Interviewer: A helical surface that mixes hydrophobic side chains with glutamates and glutamines poses a chemical problem: a binder has to cover the greasy parts without leaving buried polar groups unpaired. Here that surface belongs to a DUF1492 domain-containing protein.

The target sequence is: MEYNDKVHWLRRYLDAQRRERVLAEEVERLRAEAERVTPLLSGMPGSGPNADKLPAAVGRIIDAQQQLEAQINCCHAIRREVVAAINTVTDDRQHEILHRRYILGQRWERIAVDMDLVLRWIYRIHRRAVCDLAI

The starting design, a 71-residue minibinder, is: SEEEYRREMKYLNSLASEAIRKFRALGDSPLVKQMISIVEQLAGLSSLLVIKISIEVMKIILKYVDADADQ

How do the two meet?

Designer: Every structure and binding outcome here is predicted, not measured. The binder's second and third helices lie along target Pro55, Val58, Ile61 and Ile62, and the loop joining them sits by target Gln65 and Glu69. Each trial edits the parent sequence, meaning the best design so far, and is compared with it.

Interviewer: What does L31V do in the binder's second helix?

Designer: Predicted affinity is about the same, so leucine stays. Binder Leu31 rests against target Pro55, while the shorter valine meets target Pro45 and Gly46, apparently an even trade.

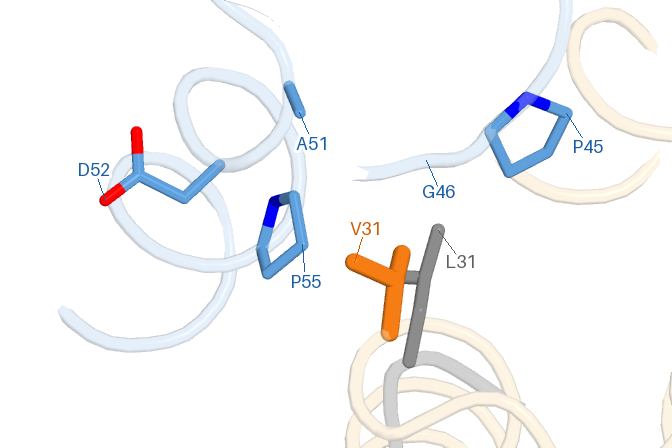
The L31V edit, with the old side chain in gray, the new one in orange, and target residues including Pro45, Gly46 and Pro55 in blue. Only one of the repeated predictions is pictured each time, with dashes for its possible hydrogen bonds; the text follows the consensus of the predictions, so the two can differ.

Interviewer: And V57M, in the third helix?

Designer: That edit is expected to hurt and is dropped. Binder Val57 fits against target Val58 and Ile61. The methionine variant has no reliable modelled placement, so crowding by the longer side chain is only an inference.

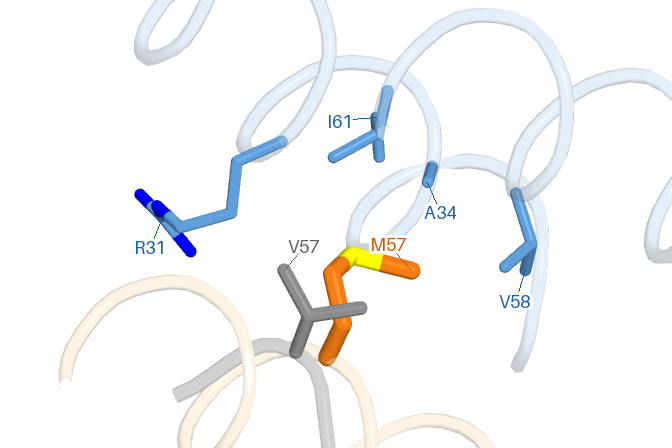
The V57M edit with target Arg31, Ala34, Val58 and Ile61.

Interviewer: What about S54A, a turn earlier?

Designer: Predicted affinity is far lower, and serine stays. Binder Ser54 hydrogen-bonds to target Gln65. Alanine lacks the hydroxyl, which may explain the loss, though the variant's position on the target is uncertain.

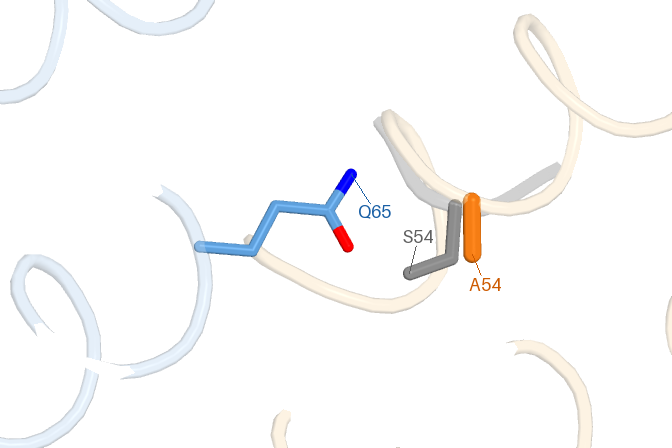
The S54A edit beside target Gln65.

Interviewer: How does S46K fare in the connecting loop?

Designer: It is predicted to stabilize the complex and joins the parent sequence. Binder Ser46 hydrogen-bonds to target Glu69 through both backbone and side chain, while lysine keeps only the backbone bond. Elsewhere, binder Ser47 gains contact with target Ile72, and binder Ile60 with target Thr38. A positive charge near the glutamate may contribute, although no salt bridge appears.

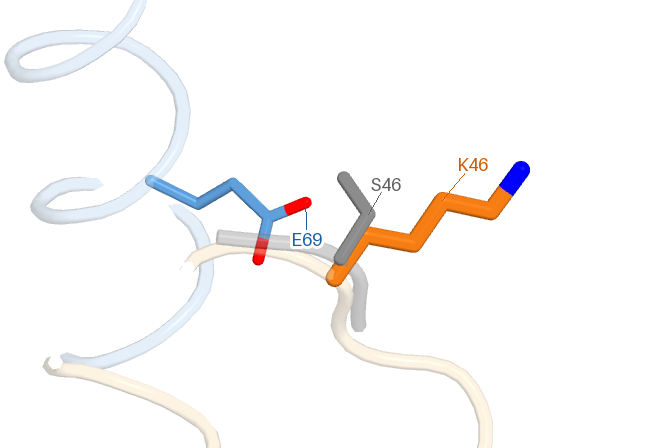
The S46K edit beside target Glu69.

Interviewer: What happens with S54K in the third helix?

Designer: It is predicted to destabilize the complex severely and is discarded. The variant cannot be placed with confidence. Lysine can donate hydrogen bonds, but it is probably too long to take over serine's bond to target Gln65.

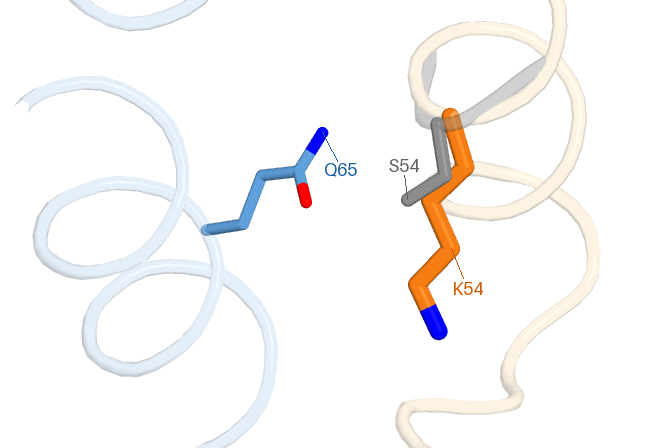
The S54K edit with target Gln65.

Interviewer: And an aromatic ring in that helix, with V57Y?

Designer: Predicted affinity is much lower, so valine remains. No trustworthy bound arrangement emerges. Tyrosine plausibly needs more room than valine occupies against target Val58 and Ile61.

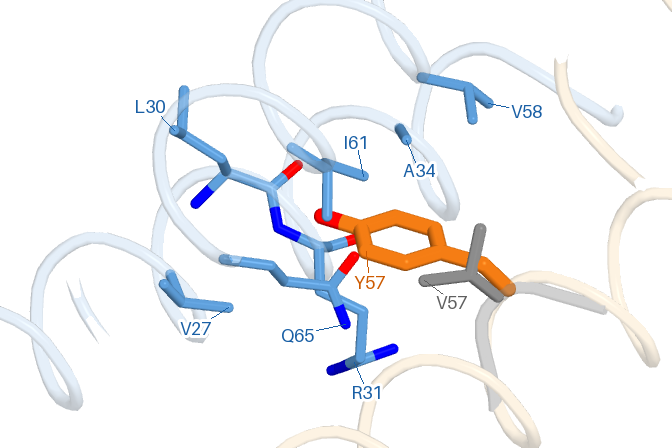
The V57Y variant laid onto the earlier design's pose, with target residues including Val27, Arg31, Val58 and Ile61.

Interviewer: What does L45R do in the loop?

Designer: It is expected to make little difference and is not kept. Binder Leu45 lies against target Gln65. Arginine hydrogen-bonds to that glutamine and the backbone of target Ile62, and forms a salt bridge with target Glu69, while binder Ser47 loses contact with target Ile72. The cost of pulling polar groups out of water may offset the new bonds.

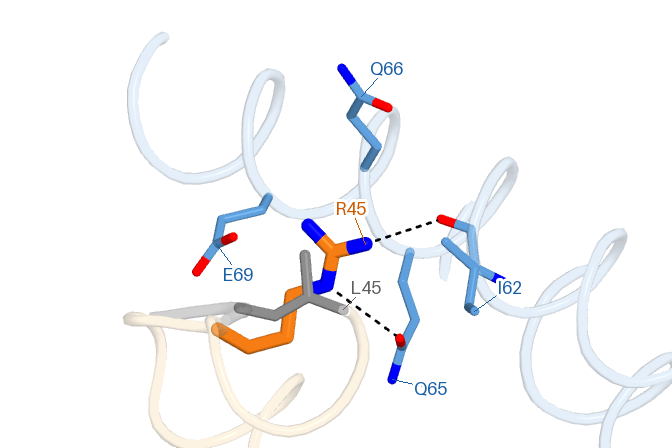
The L45R edit with target Ile62, Gln65, Gln66 and Glu69.

Interviewer: How about S54G, which removes that side chain?

Designer: It is expected to hurt badly, and serine is retained. The hydrogen bond to target Gln65 gives way to a glancing contact. Glycine may also loosen the helix, but loss of the small hydroxyl side chain is the explanation that fits alanine and lysine too.

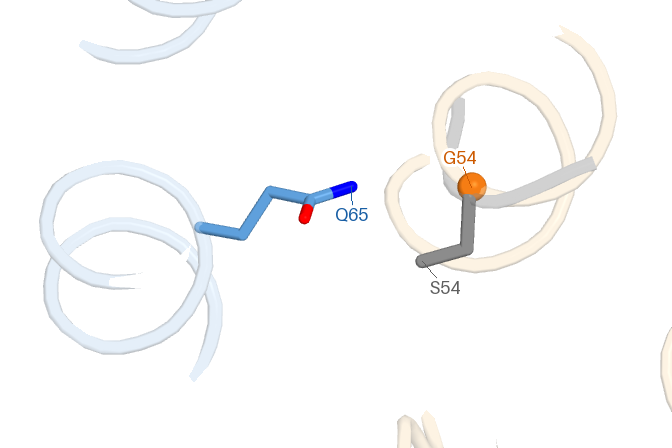
The S54G edit next to target Gln65.

Interviewer: What does V57M do now that the binder carries Lys46?

Designer: Predicted affinity is far lower than for this parent sequence, so it is dropped again. Its placement remains unreliable. Together with tyrosine, it suggests that space beside target Val58 and Ile61 is tight.

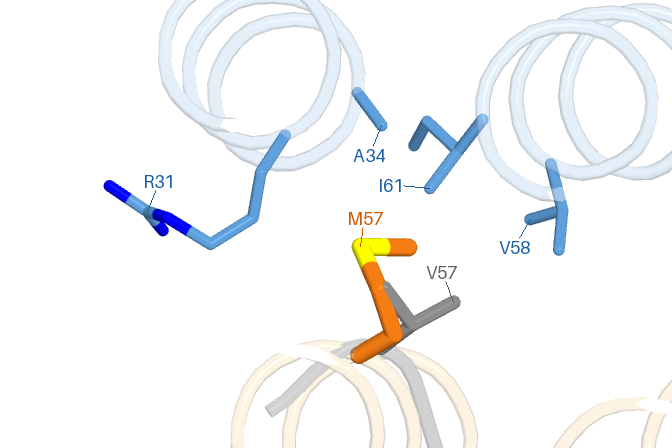
The V57M edit among target Arg31, Ala34, Val58 and Ile61.

Interviewer: And D68L, near the end of the third helix?

Designer: This edit is expected to help and is carried forward. Binder Asp68 touches target Pro45, whereas leucine has no lasting target contact. Far away, binder Leu45 gains contact with target Glu69. The local contacts don't explain the improvement.

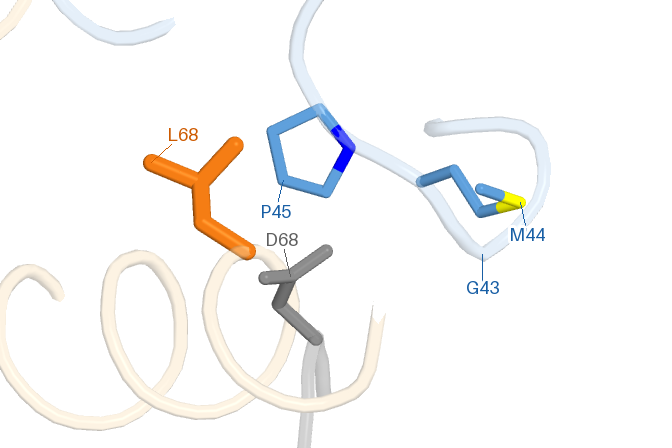
The D68L edit with target Gly43, Met44 and Pro45.

Interviewer: What about Q71H, at the binder's C-terminus?

Designer: Predicted affinity hardly moves, and glutamine stays. Binder Gln71 has no consistent partner, while histidine leans on target Pro45. A contact made by a presumably mobile tail may be worth little.

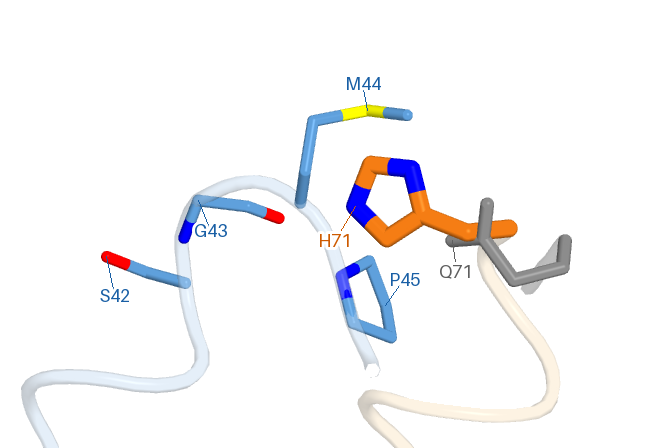
The Q71H edit with target Ser42, Gly43, Met44 and Pro45.

Interviewer: How does I53F fare, earlier in the third helix?

Designer: Predicted affinity is higher, and the edit enters the parent sequence. Binder Ile53 contacts target Val27, and phenylalanine extends that to target Ala24, Glu28 and Leu68. Binder Ser47 gains a hydrogen bond to target Glu69, but that glutamate loses its contact with binder Leu45 and its bond to the backbone of binder Lys46. The backbone of binder Val50 also loses its bond to target Gln65. The broader packing seems to outweigh those losses.

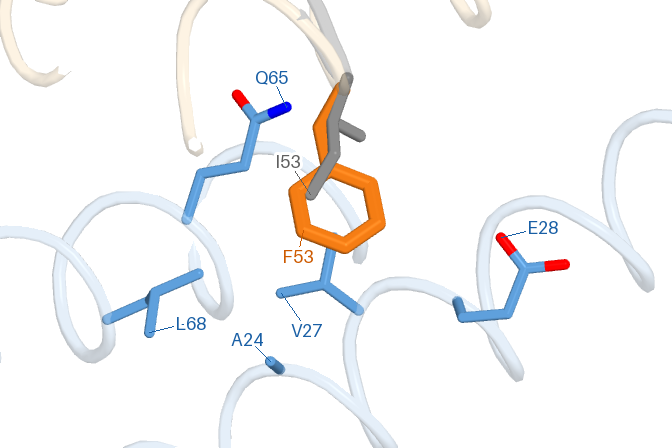
The I53F edit with target Ala24, Val27, Glu28, Gln65 and Leu68.

Interviewer: And L45F, back in the loop?

Designer: It is predicted to stabilize the complex and is kept. Where leucine meets only target Gln65, binder Phe45 spreads across target Gln65, Gln66 and Glu69. Binder Lys46 regains its backbone bond to that glutamate, and binder Ser47 settles against it. The flat ring may cover the carbon portions of these polar side chains while leaving their tips free.

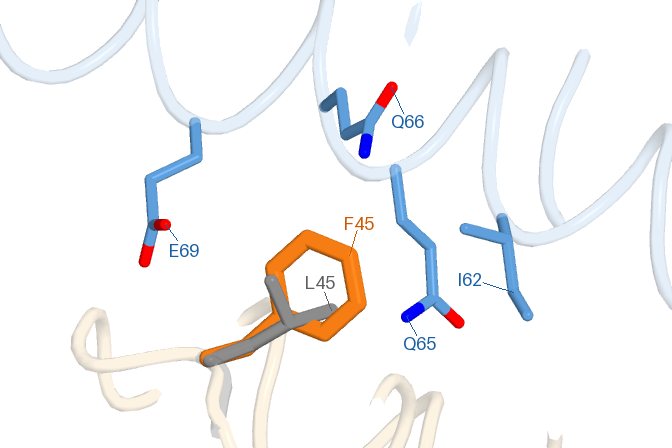
The L45F edit with target Ile62, Gln65, Gln66 and Glu69.

Interviewer: What follows from F53K, exchanging a ring for a charged chain?

Designer: Predicted affinity is roughly unchanged, so phenylalanine stays. Lysine loses the contact with target Glu28 but still reaches target Ala24, Val27 and Leu68. Its long carbon stem may stand in for the ring, suggesting that reach matters more here than aromaticity.

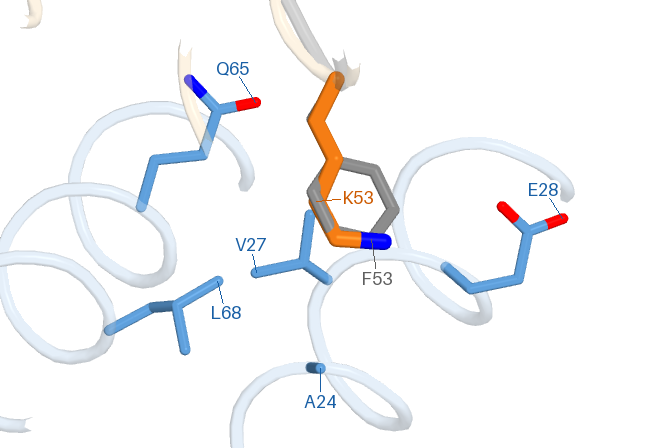
The F53K edit with target Ala24, Val27, Glu28, Gln65 and Leu68.

Interviewer: And K63R, farther along the third helix?

Designer: It is expected neither to help nor to hurt, and is left out. Binder Lys63 grazes target Glu35 and Thr38, while arginine forms a salt bridge with that glutamate. Competition from water may limit the value of the pair.

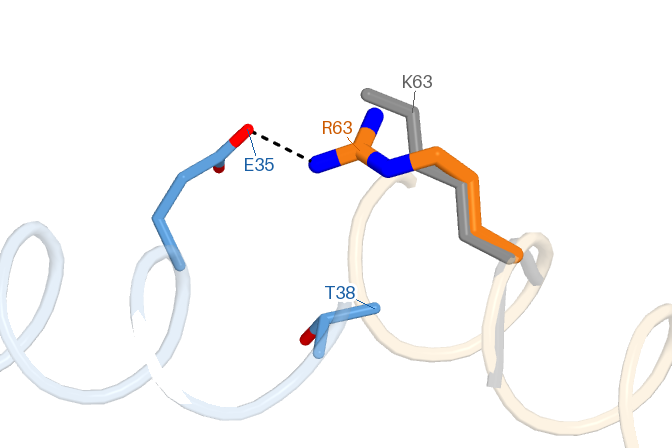
The K63R edit with target Glu35 and Thr38.

Interviewer: What does Q71V do at the tail?

Designer: The complex is predicted to be about as stable, and the parent sequence stands. Binder Gln71 now brushes target Leu41 and Ser47. Valine instead contacts target Gly43 and Met44, and binder Leu68 reaches target Pro45, without evident benefit.

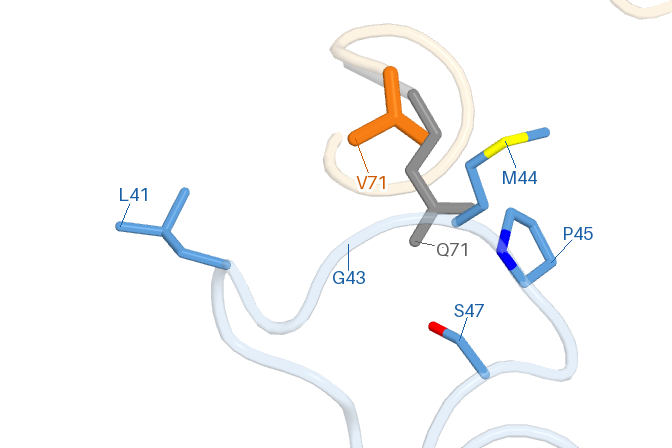
The Q71V edit with target Leu41, Gly43, Met44, Pro45 and Ser47.

Interviewer: And Q71T, similar in shape but polar?

Designer: Predicted affinity is again level, so glutamine remains. Threonine gives up the faint contacts with target Leu41 and Ser47 and finds no stable partner. This position seems indifferent to whether it touches the target.

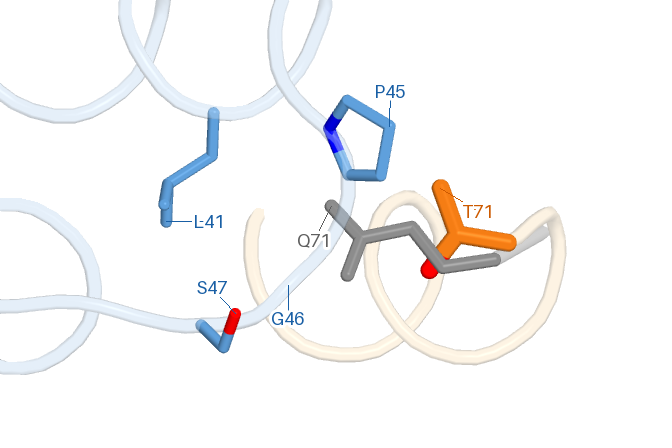
The Q71T edit with target Leu41, Pro45, Gly46 and Ser47.

Interviewer: How about E56K, a charge reversal in the third helix?

Designer: It is expected to be neutral and is not adopted. Binder Glu56 only skims target Arg31, whereas lysine lies against it, and binder Leu49 gains contact with target Leu68. Repulsion between the positive charges might cancel the added packing.

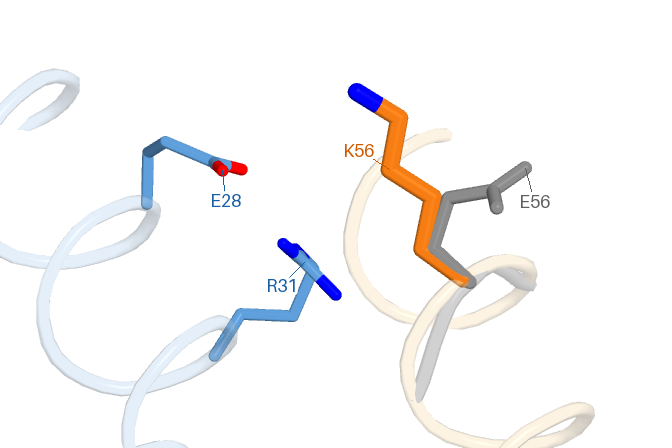
The E56K edit with target Glu28 and Arg31.

Interviewer: And Q41K, in the second helix?

Designer: There is little change in predicted affinity, and glutamine stays. Both side chains rest on target Ile62, probably through their carbon stems, which would make the group at the tip less important.

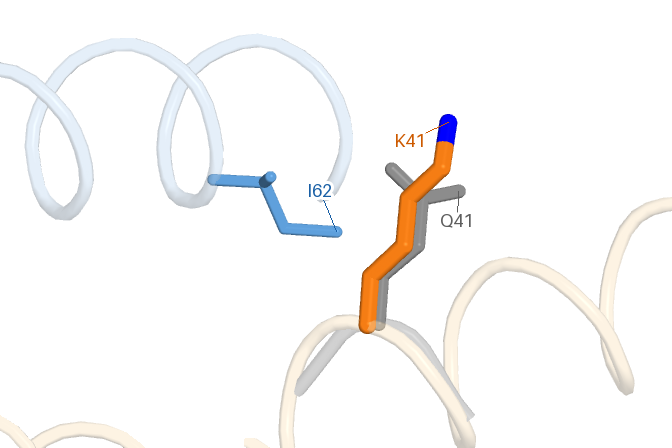
The Q41K edit beside target Ile62.

Interviewer: Which design ranks highest overall?

Designer: The one carrying L45F + S46K + I53F + D68L. Its predicted affinity is far higher than the starting design's, and its interface is modelled with confidence.

Its sequence is: SEEEYRREMKYLNSLASEAIRKFRALGDSPLVKQMISIVEQLAGFKSLLVIKFSIEVMKIILKYVDALADQ

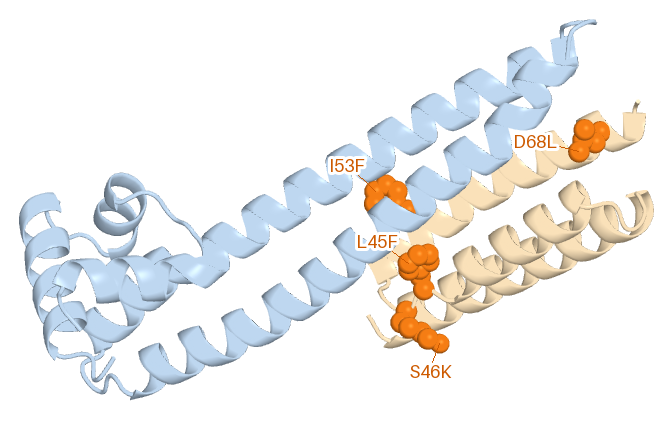
The whole final complex, with the target in pale blue, the binder in pale orange, and the side chains that differ from the start as orange spheres.

Interviewer: So what does this target want from a binder?

Designer: The predictions favor a hydrophobic face with well-placed polar anchors. Binder Met35, Ile38, Leu42, Val57 and Ile61 cover the strip formed by target Pro55, Val58, Ile61 and Ile62. At one end, binder Tyr64 meets target Leu41 and Leu54 and hydrogen-bonds to the backbone of target Ala51. At the other, binder Leu49 and Val50 cover target Ile72 and Leu68, while binder Lys46 and Ser47 hold target Glu69 through backbone hydrogen bonds.

In the middle of the binder's face, the predictions favor small residues: serine at 54 to bond with target Gln65, and compact valine at 57. Toward the loop there is room for more, with phenylalanine at 45, lysine at 46, and a far-reaching side chain such as phenylalanine or lysine at 53. Leucine is preferred to aspartate at binder position 68, for unclear reasons.

The edits to avoid are those that replace binder Ser54 or enlarge binder Val57. Extra salt bridges and new contacts at the tip of the tail bring little predicted gain.